# Shaping a minibinder against a bacterial carboxymuconolactone decarboxylase family protein

Target sequence: MTIASLTTQGGCEPQLTVHINAALNVGLSPDEVIESIMHCIPYTGFPRVLNAIFVAKRIFEERNLLN

Starting binder, 94 residues: MSRRSRMDAMLDAAEEAREALEDSGSPVDSIELGLMLIARLRPFLSRSLLRAMWRYLVRSVEEIDDEELRARYIELAREVQRKVFGDDGFEDLQ

This is the structural model for those sequences.
Amino acid sequence: MTIASLTTQGGCEPQLTVHINAALNVGLSPDEVIESIMHCIPYTGFPRVLNAIFVAKRIFEERNLLN
Amino acid sequence: MSRRSRMDAMLDAAEEAREALEDSGSPVDSIELGLMLIARLRPFLSRSLLRAMWRYLVRSVEEIDDEELRARYIELAREVQRKVFGDDGFEDLQ
Repeated sequence: MTIASLTTQGGCEPQLTVHINAALNVGLSPDEVIESIMHCIPYTGFPRVLNAIFVAKRIFEERNLLN
Repeated sequence: MSRRSRMDAMLDAAEEAREALEDSGSPVDSIELGLMLIARLRPFLSRSLLRAMWRYLVRSVEEIDDEELRARYIELAREVQRKVFGDDGFEDLQ
């Protein structure tokens, strides 16, 4: 399951949280996570992508990745 | 500049764009959000990603039914295009 698929669906914040954490666990950087979400804009538009970015932001904060 | 410091600044700019459009019920909220995000996030994003965001915005403007409203958003988009991309952004508008 990809971050892109869950971003496109919308309304899947608990599932998106799991997959963002999994991506970070396997070595994707915060930049890579954000870029994958942002590339969904042509398919799902700005509001759903922005919501997914803020789910990612909270996870980065919880992991102290934003210092 | 550290990537963590840059990411933090980028996320703050995205939040500011969302807050500027808070409580909007406008039928073109997605276009206004897109313009704001492109303008505020330009320093943080690759040219390839900004172009992808721009192409989606252009399609959204083309879908506006009201001719006068569409013309207004074309003008706003031209202003952002000049600041972000130079002349290239509007070659995709019909």

The site is mostly helical. Target I34, M38, I41, F46, L50, I53 and F54 offer a hydrophobic surface, accompanied by charged D31, E35 and K57 and a loop at L65 to N67. The binder meets it with helices 1, 2 and 3.

All structures and binding outcomes here are computational estimates, with no measurement behind them. Each mutant is built from the best design so far and compared with it, and its substitutions are kept only if it comes out ahead. Residues belong to the binder unless marked as the target's.

## Helices 2 and 3 around target F46

The first mutant, R3L, A14E and Y56L, ranks worse. Originally, R3 forms a salt bridge with target D31, and Y56 lies against target I41, P42, G45 and F46. Losing the charge or the ring could matter, but the mutant cannot be placed reliably on the target.

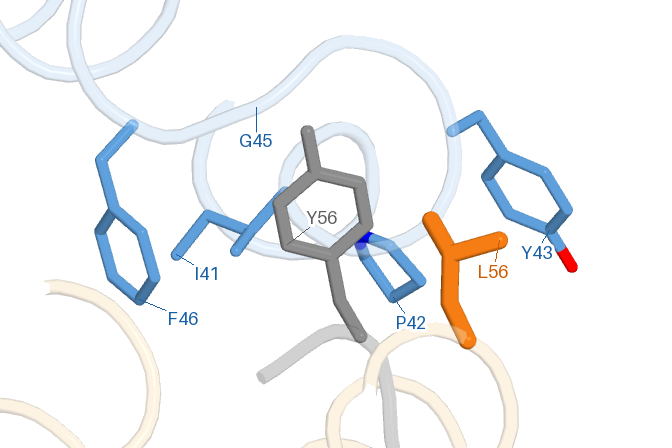
Y56L beside target I41, P42 and F46, with the old side chain gray, the new one orange and target residues blue. Throughout, dashed lines are the polar contacts of just the one model drawn; only those that persist from model to model count as bonds in the text.

With L33Y, G34N and L57K, predicted binding is reduced. All three positions border target F46, whose nonpolar ring may be poorly served by larger or polar neighbors. No dependable pose is available to check this.

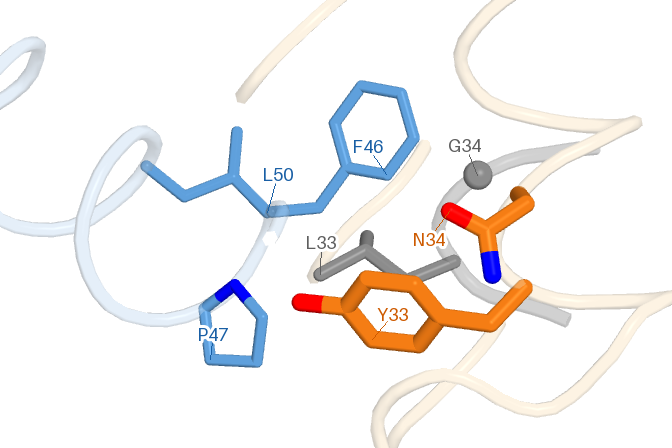
L33Y and G34N near target F46, P47 and L50.

L33E, L49F and L57M come out behind in the prediction. The new contacts are uncertain, but glutamate brings charge to a position facing target F46, P47 and L50, and phenylalanine adds bulk beside target M38 and H39.

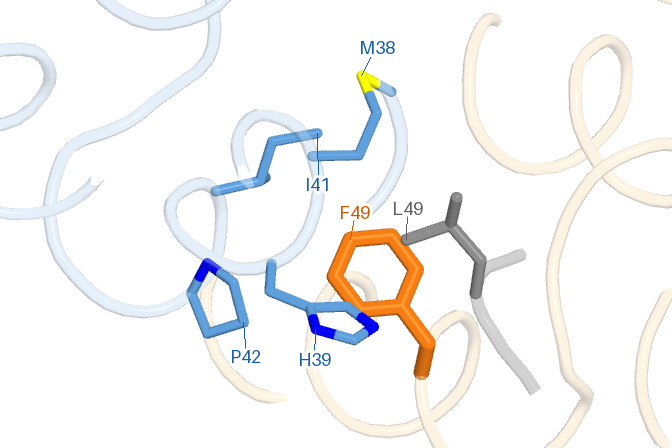
L49F beside target M38 and H39.

Pairing A52N with Y56I also ranks worse. A52 only grazes target P42, so the lost ring at 56 is a plausible cause, although the binding geometry is unresolved.

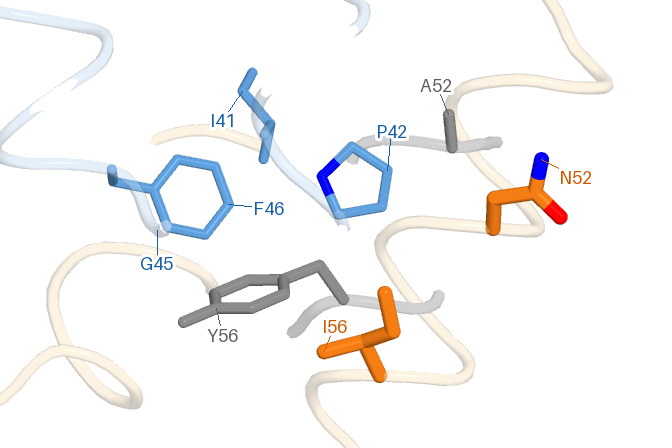
Y56I and A52N near target I41, P42 and F46.

R3P, S30G and Y56F greatly improve predicted binding and are carried forward. F56 keeps the tyrosine's partners, suggesting that the hydroxyl is dispensable. P3 gives up the salt bridge, and G30 only brushes target F46 and P47. Elsewhere, S5 gains a hydrogen bond to target N67, and R59 one to the backbone of target P42. No single substitution can take the credit.

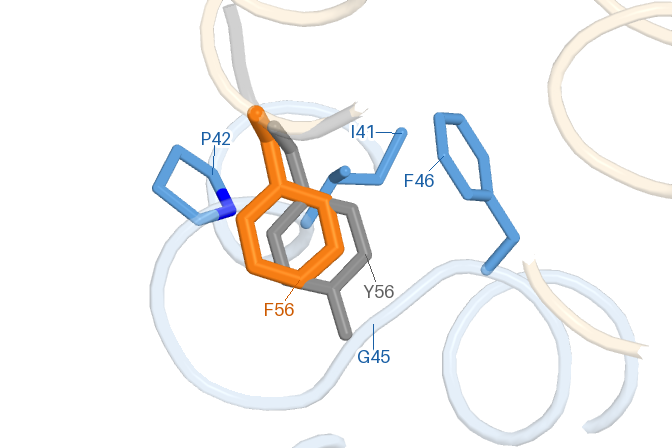
Y56F against target I41, P42, G45 and F46.

F56L with L57Y falls far behind in the prediction. No clear pose emerges, as with both earlier aliphatic replacements at 56. A flat ring may suit the surface around target P42 and G45, though tyrosine at 57 could also crowd target F46.

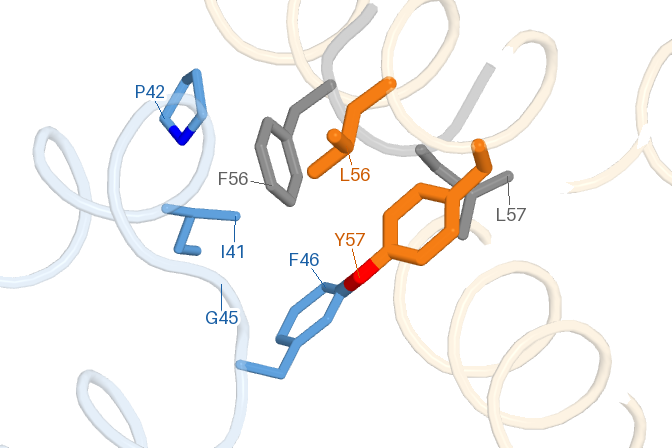
F56L and L57Y around target P42, G45 and F46.

## Helix 1 and the neighboring hydrophobic surface

E15D, L37P and R59Y rank far worse. The new arrangement is uncertain, and each substitution carries a risk. Shorter aspartate may not reach target K57, proline tends to disrupt a helix, and tyrosine replaces the arginine bonded to the backbone of target P42.

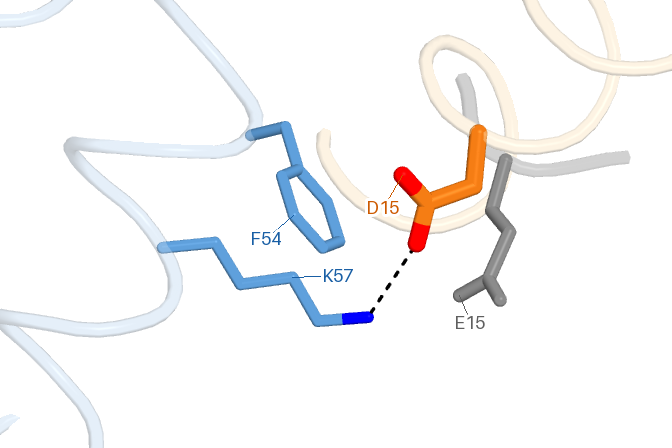
E15D near target F54 and K57.

Predicted binding drops sharply with R4I and L49S. Beforehand, R4 rests on target L65, and L49 on target M38 and H39. Small, polar serine probably covers that patch poorly, but the model gives no trustworthy placement.

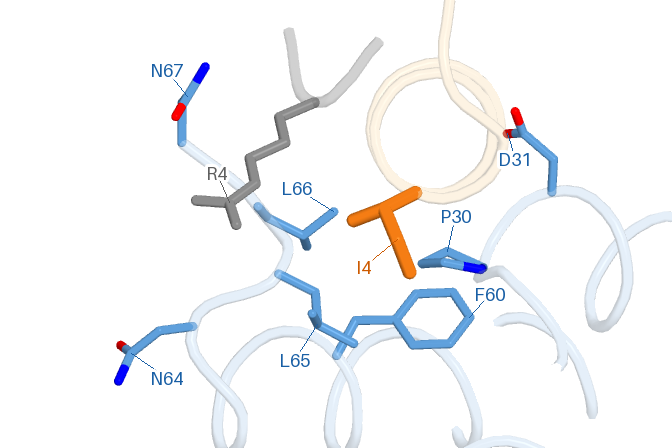
R4I, laid onto the earlier design's pose, near target L65, L66 and N67.

The mutant carrying L11M and A14L ranks far worse. L11 normally meets target K57 and L66, while A14 lies close to target L50 and F54. Both replacements are hydrophobic, so shape or crowding is the likelier problem, though their contacts cannot be assigned.

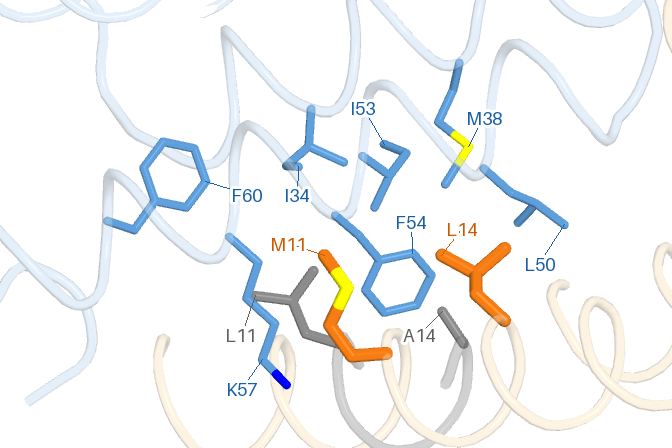
L11M and A14L facing target L50, I53, F54 and K57.

With D8R, M10I and L37F, the modelled interface improves, and all three are kept. F37 reaches target M38 and I53 as well as F46, and I10 adds target M38 to its contact with target I34. R8 hydrogen-bonds to the backbone of target L66, and R6 gains a salt bridge with target E35, although the S5 hydrogen bond is lost. Fuller hydrophobic packing and the new polar contacts may both contribute.

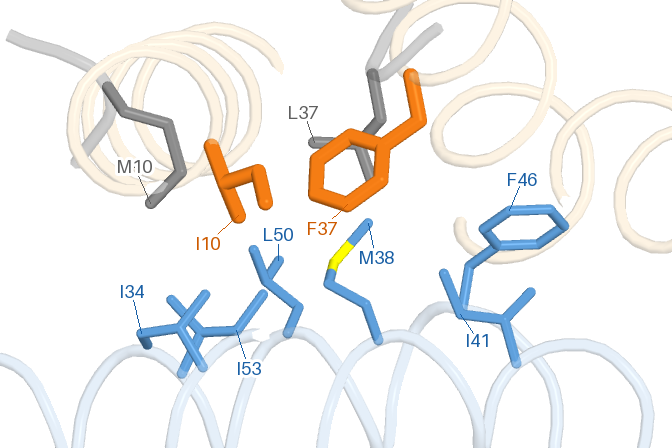
L37F and M10I among target I34, M38, F46 and I53.

A17G and F85L come out ahead in the prediction and join the best design so far. G17 largely withdraws from target L50 as L21 takes up contact there, and F56 loses target F46. Position 85, in helix 4, has no lasting target contact before or after, so the contacts do not clearly explain the gain.

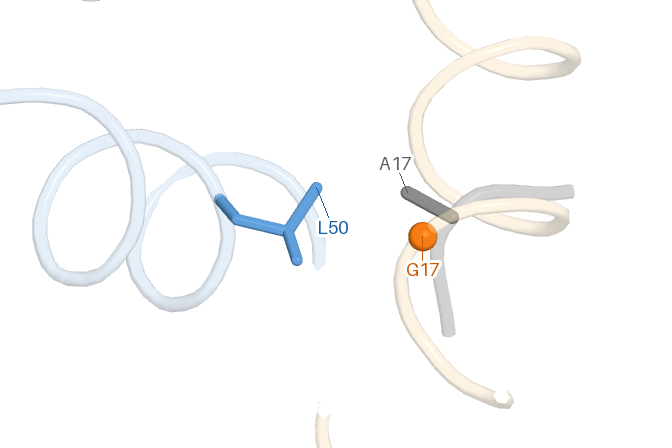
A17G beside target L50.

P3N, L11Y and G34Y strongly reduce predicted binding. New contacts do form: N3 hydrogen-bonds to target D31, Y11 trades target I34 for I53, and Y34 meets target I41 and F46. However, R4 and R8 lose their hydrogen bonds to the target loop, and L21 leaves target L50. The bulky tyrosines may shift the binder at the expense of existing interactions.

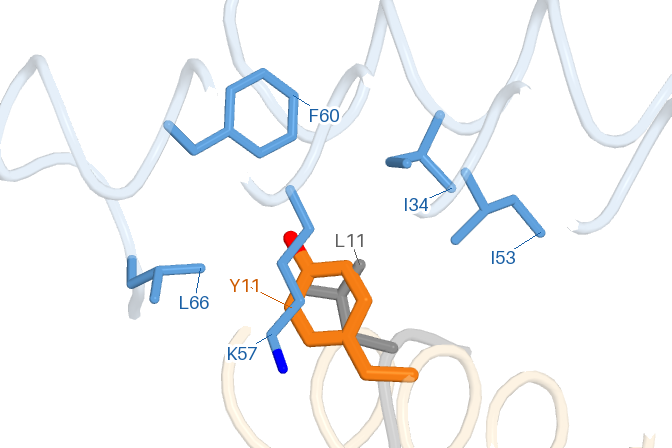
L11Y among target I34, I53, K57 and L66.

## Helix 2 across target M38 and L50

F37I with L41R ranks far worse. F37 spans target M38, I41, F46, L50 and I53, a patch that isoleucine may fill poorly, while arginine introduces charge near target M38. Without a credible pose, neither explanation can be confirmed.

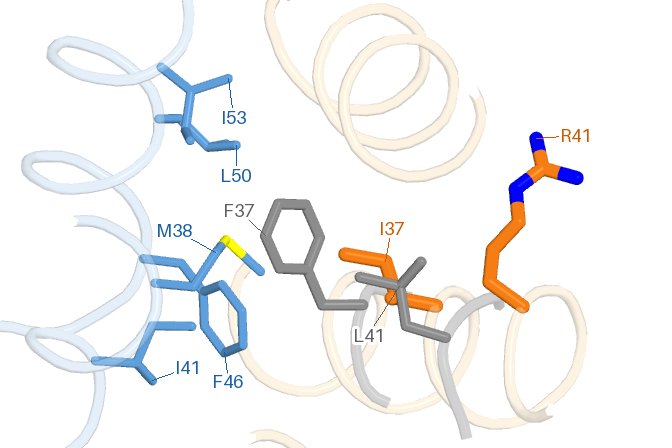
F37I and L41R near target M38, F46 and I53.

The modelled interface deteriorates with R4Q, L21F and F37M. Q4 loses the hydrogen bond to the backbone of target L65, and F21 fails to keep leucine's contacts with target L50 and F54. M37 holds only target M38 and F46. Any of these losses could contribute.

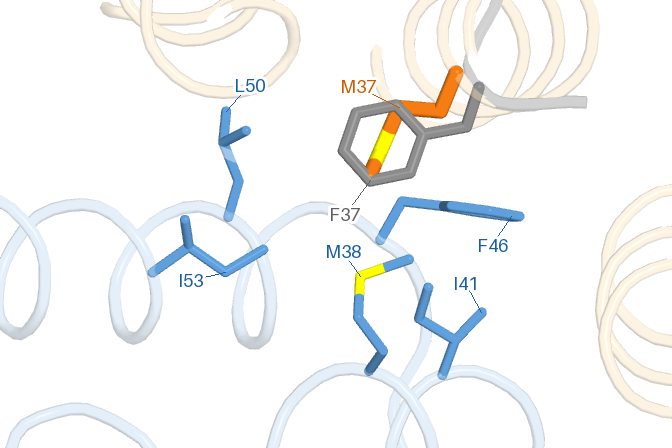
F37M beside target M38, I41, F46 and L50.

R8M, L33I and F37M rank better and are retained. M37 touches target M38, F46 and L50, I33 keeps target F46 and L50 but not P47, and M8 gives up a backbone hydrogen bond. These sparser contacts do not account for the gain. Still, methionine is evidently tolerated at 37 in this setting, which shifts suspicion for the previous mutant toward R4Q or L21F.

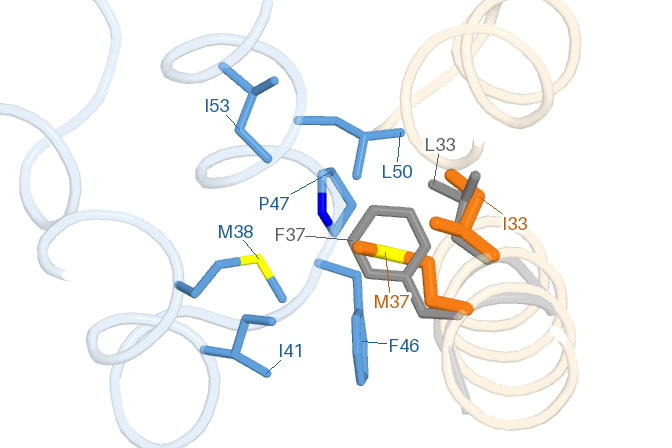
F37M and L33I against target M38, F46, P47 and L50.

## The target loop and the surface from F46 to F54

For R4K, G30Q and K83E, predicted binding is reduced. R4 hydrogen-bonds to the backbone of target L65 and L66, whereas K4 only skims that loop, suggesting that the guanidinium group offers more than charge. Q30 gains a hydrogen bond to the backbone of target F46 without rescuing the mutant, and position 83 makes no consistent contact.

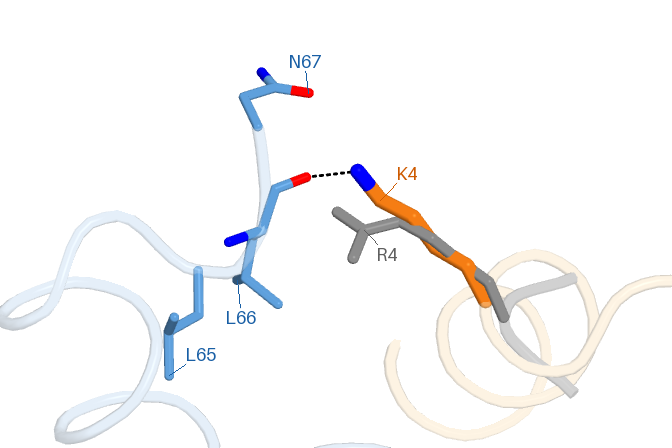
R4K beside target L65, L66 and N67.

M37F, M53I and E62R land far behind in the prediction. I53 keeps target I41 but loses target F46, F37 misses target L50, and R4 loses its bond to target L65. Position 62 has no stable target partner. Since phenylalanine at 37 is tolerated in earlier designs, the shorter, branched side chain at 53 is a plausible cause.

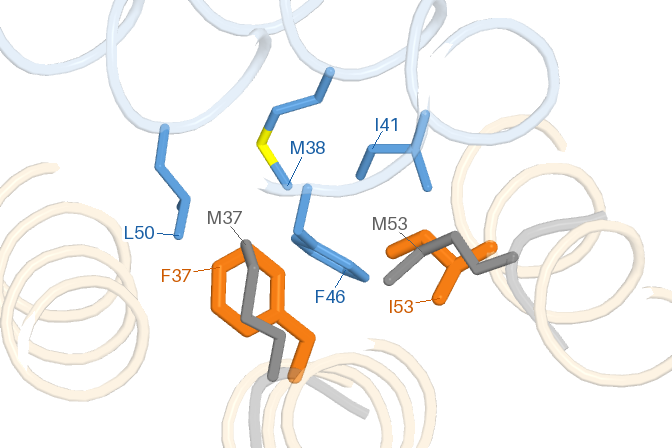
M37F and M53I near target M38, I41, F46 and L50.

With R18L, S24Y and G30M, the modelled interface deteriorates markedly. L18 adds target L50 and M30 settles against target F46 and P47, while Y24 finds no regular partner. Meanwhile, L21 loses target L50 and F54, and I33 loses target F46. The new hydrophobic side chains may displace neighbors that already cover this surface.

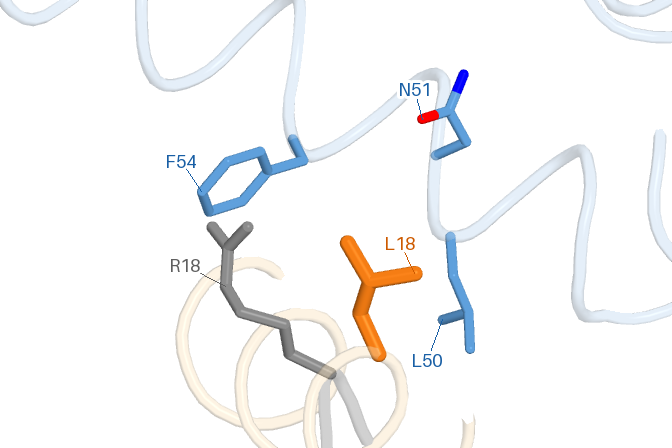
R18L near target L50, N51 and F54.

## The whole interface

The best design overall ranks far better than the start and has a confidently predicted interface. It carries R3P, D8M, M10I, A17G, S30G, L33I, L37M, Y56F and F85L.

Final sequence: MSPRSRMMAILDAAEEGREALEDSGSPVDGIEIGLMMIARLRPFLSRSLLRAMWRFLVRSVEEIDDEELRARYIELAREVQRKVLGDDGFEDLQ

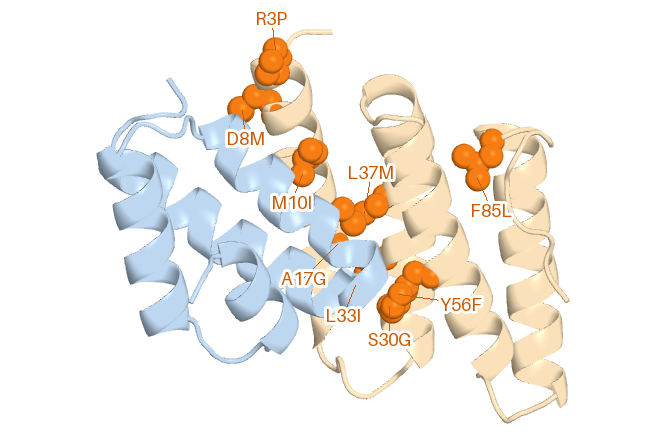
The final complex, with the target pale blue, the binder pale orange and side chains that differ from the start as orange spheres.

The predictions favor a closely fitted hydrophobic face, although lessons about single positions remain inferences because substitutions come in groups. M7, I10 and L11 cover target I34, and L21 covers target L50 and F54. Around target F46, the favored residues are leucine or isoleucine at 33, methionine or phenylalanine at 37, methionine at 53 and leucine at 57. An aromatic ring at 56 suits target P42 and G45.

For polar contacts, the predictions favor arginine at 4 against the backbone of the target loop, with R6 and E15 pairing with target E35 and K57, respectively. They disfavor mutants that put charge on the hydrophobic face, proline at 37, an aliphatic residue at 56, or larger side chains at 14, 30 and 34.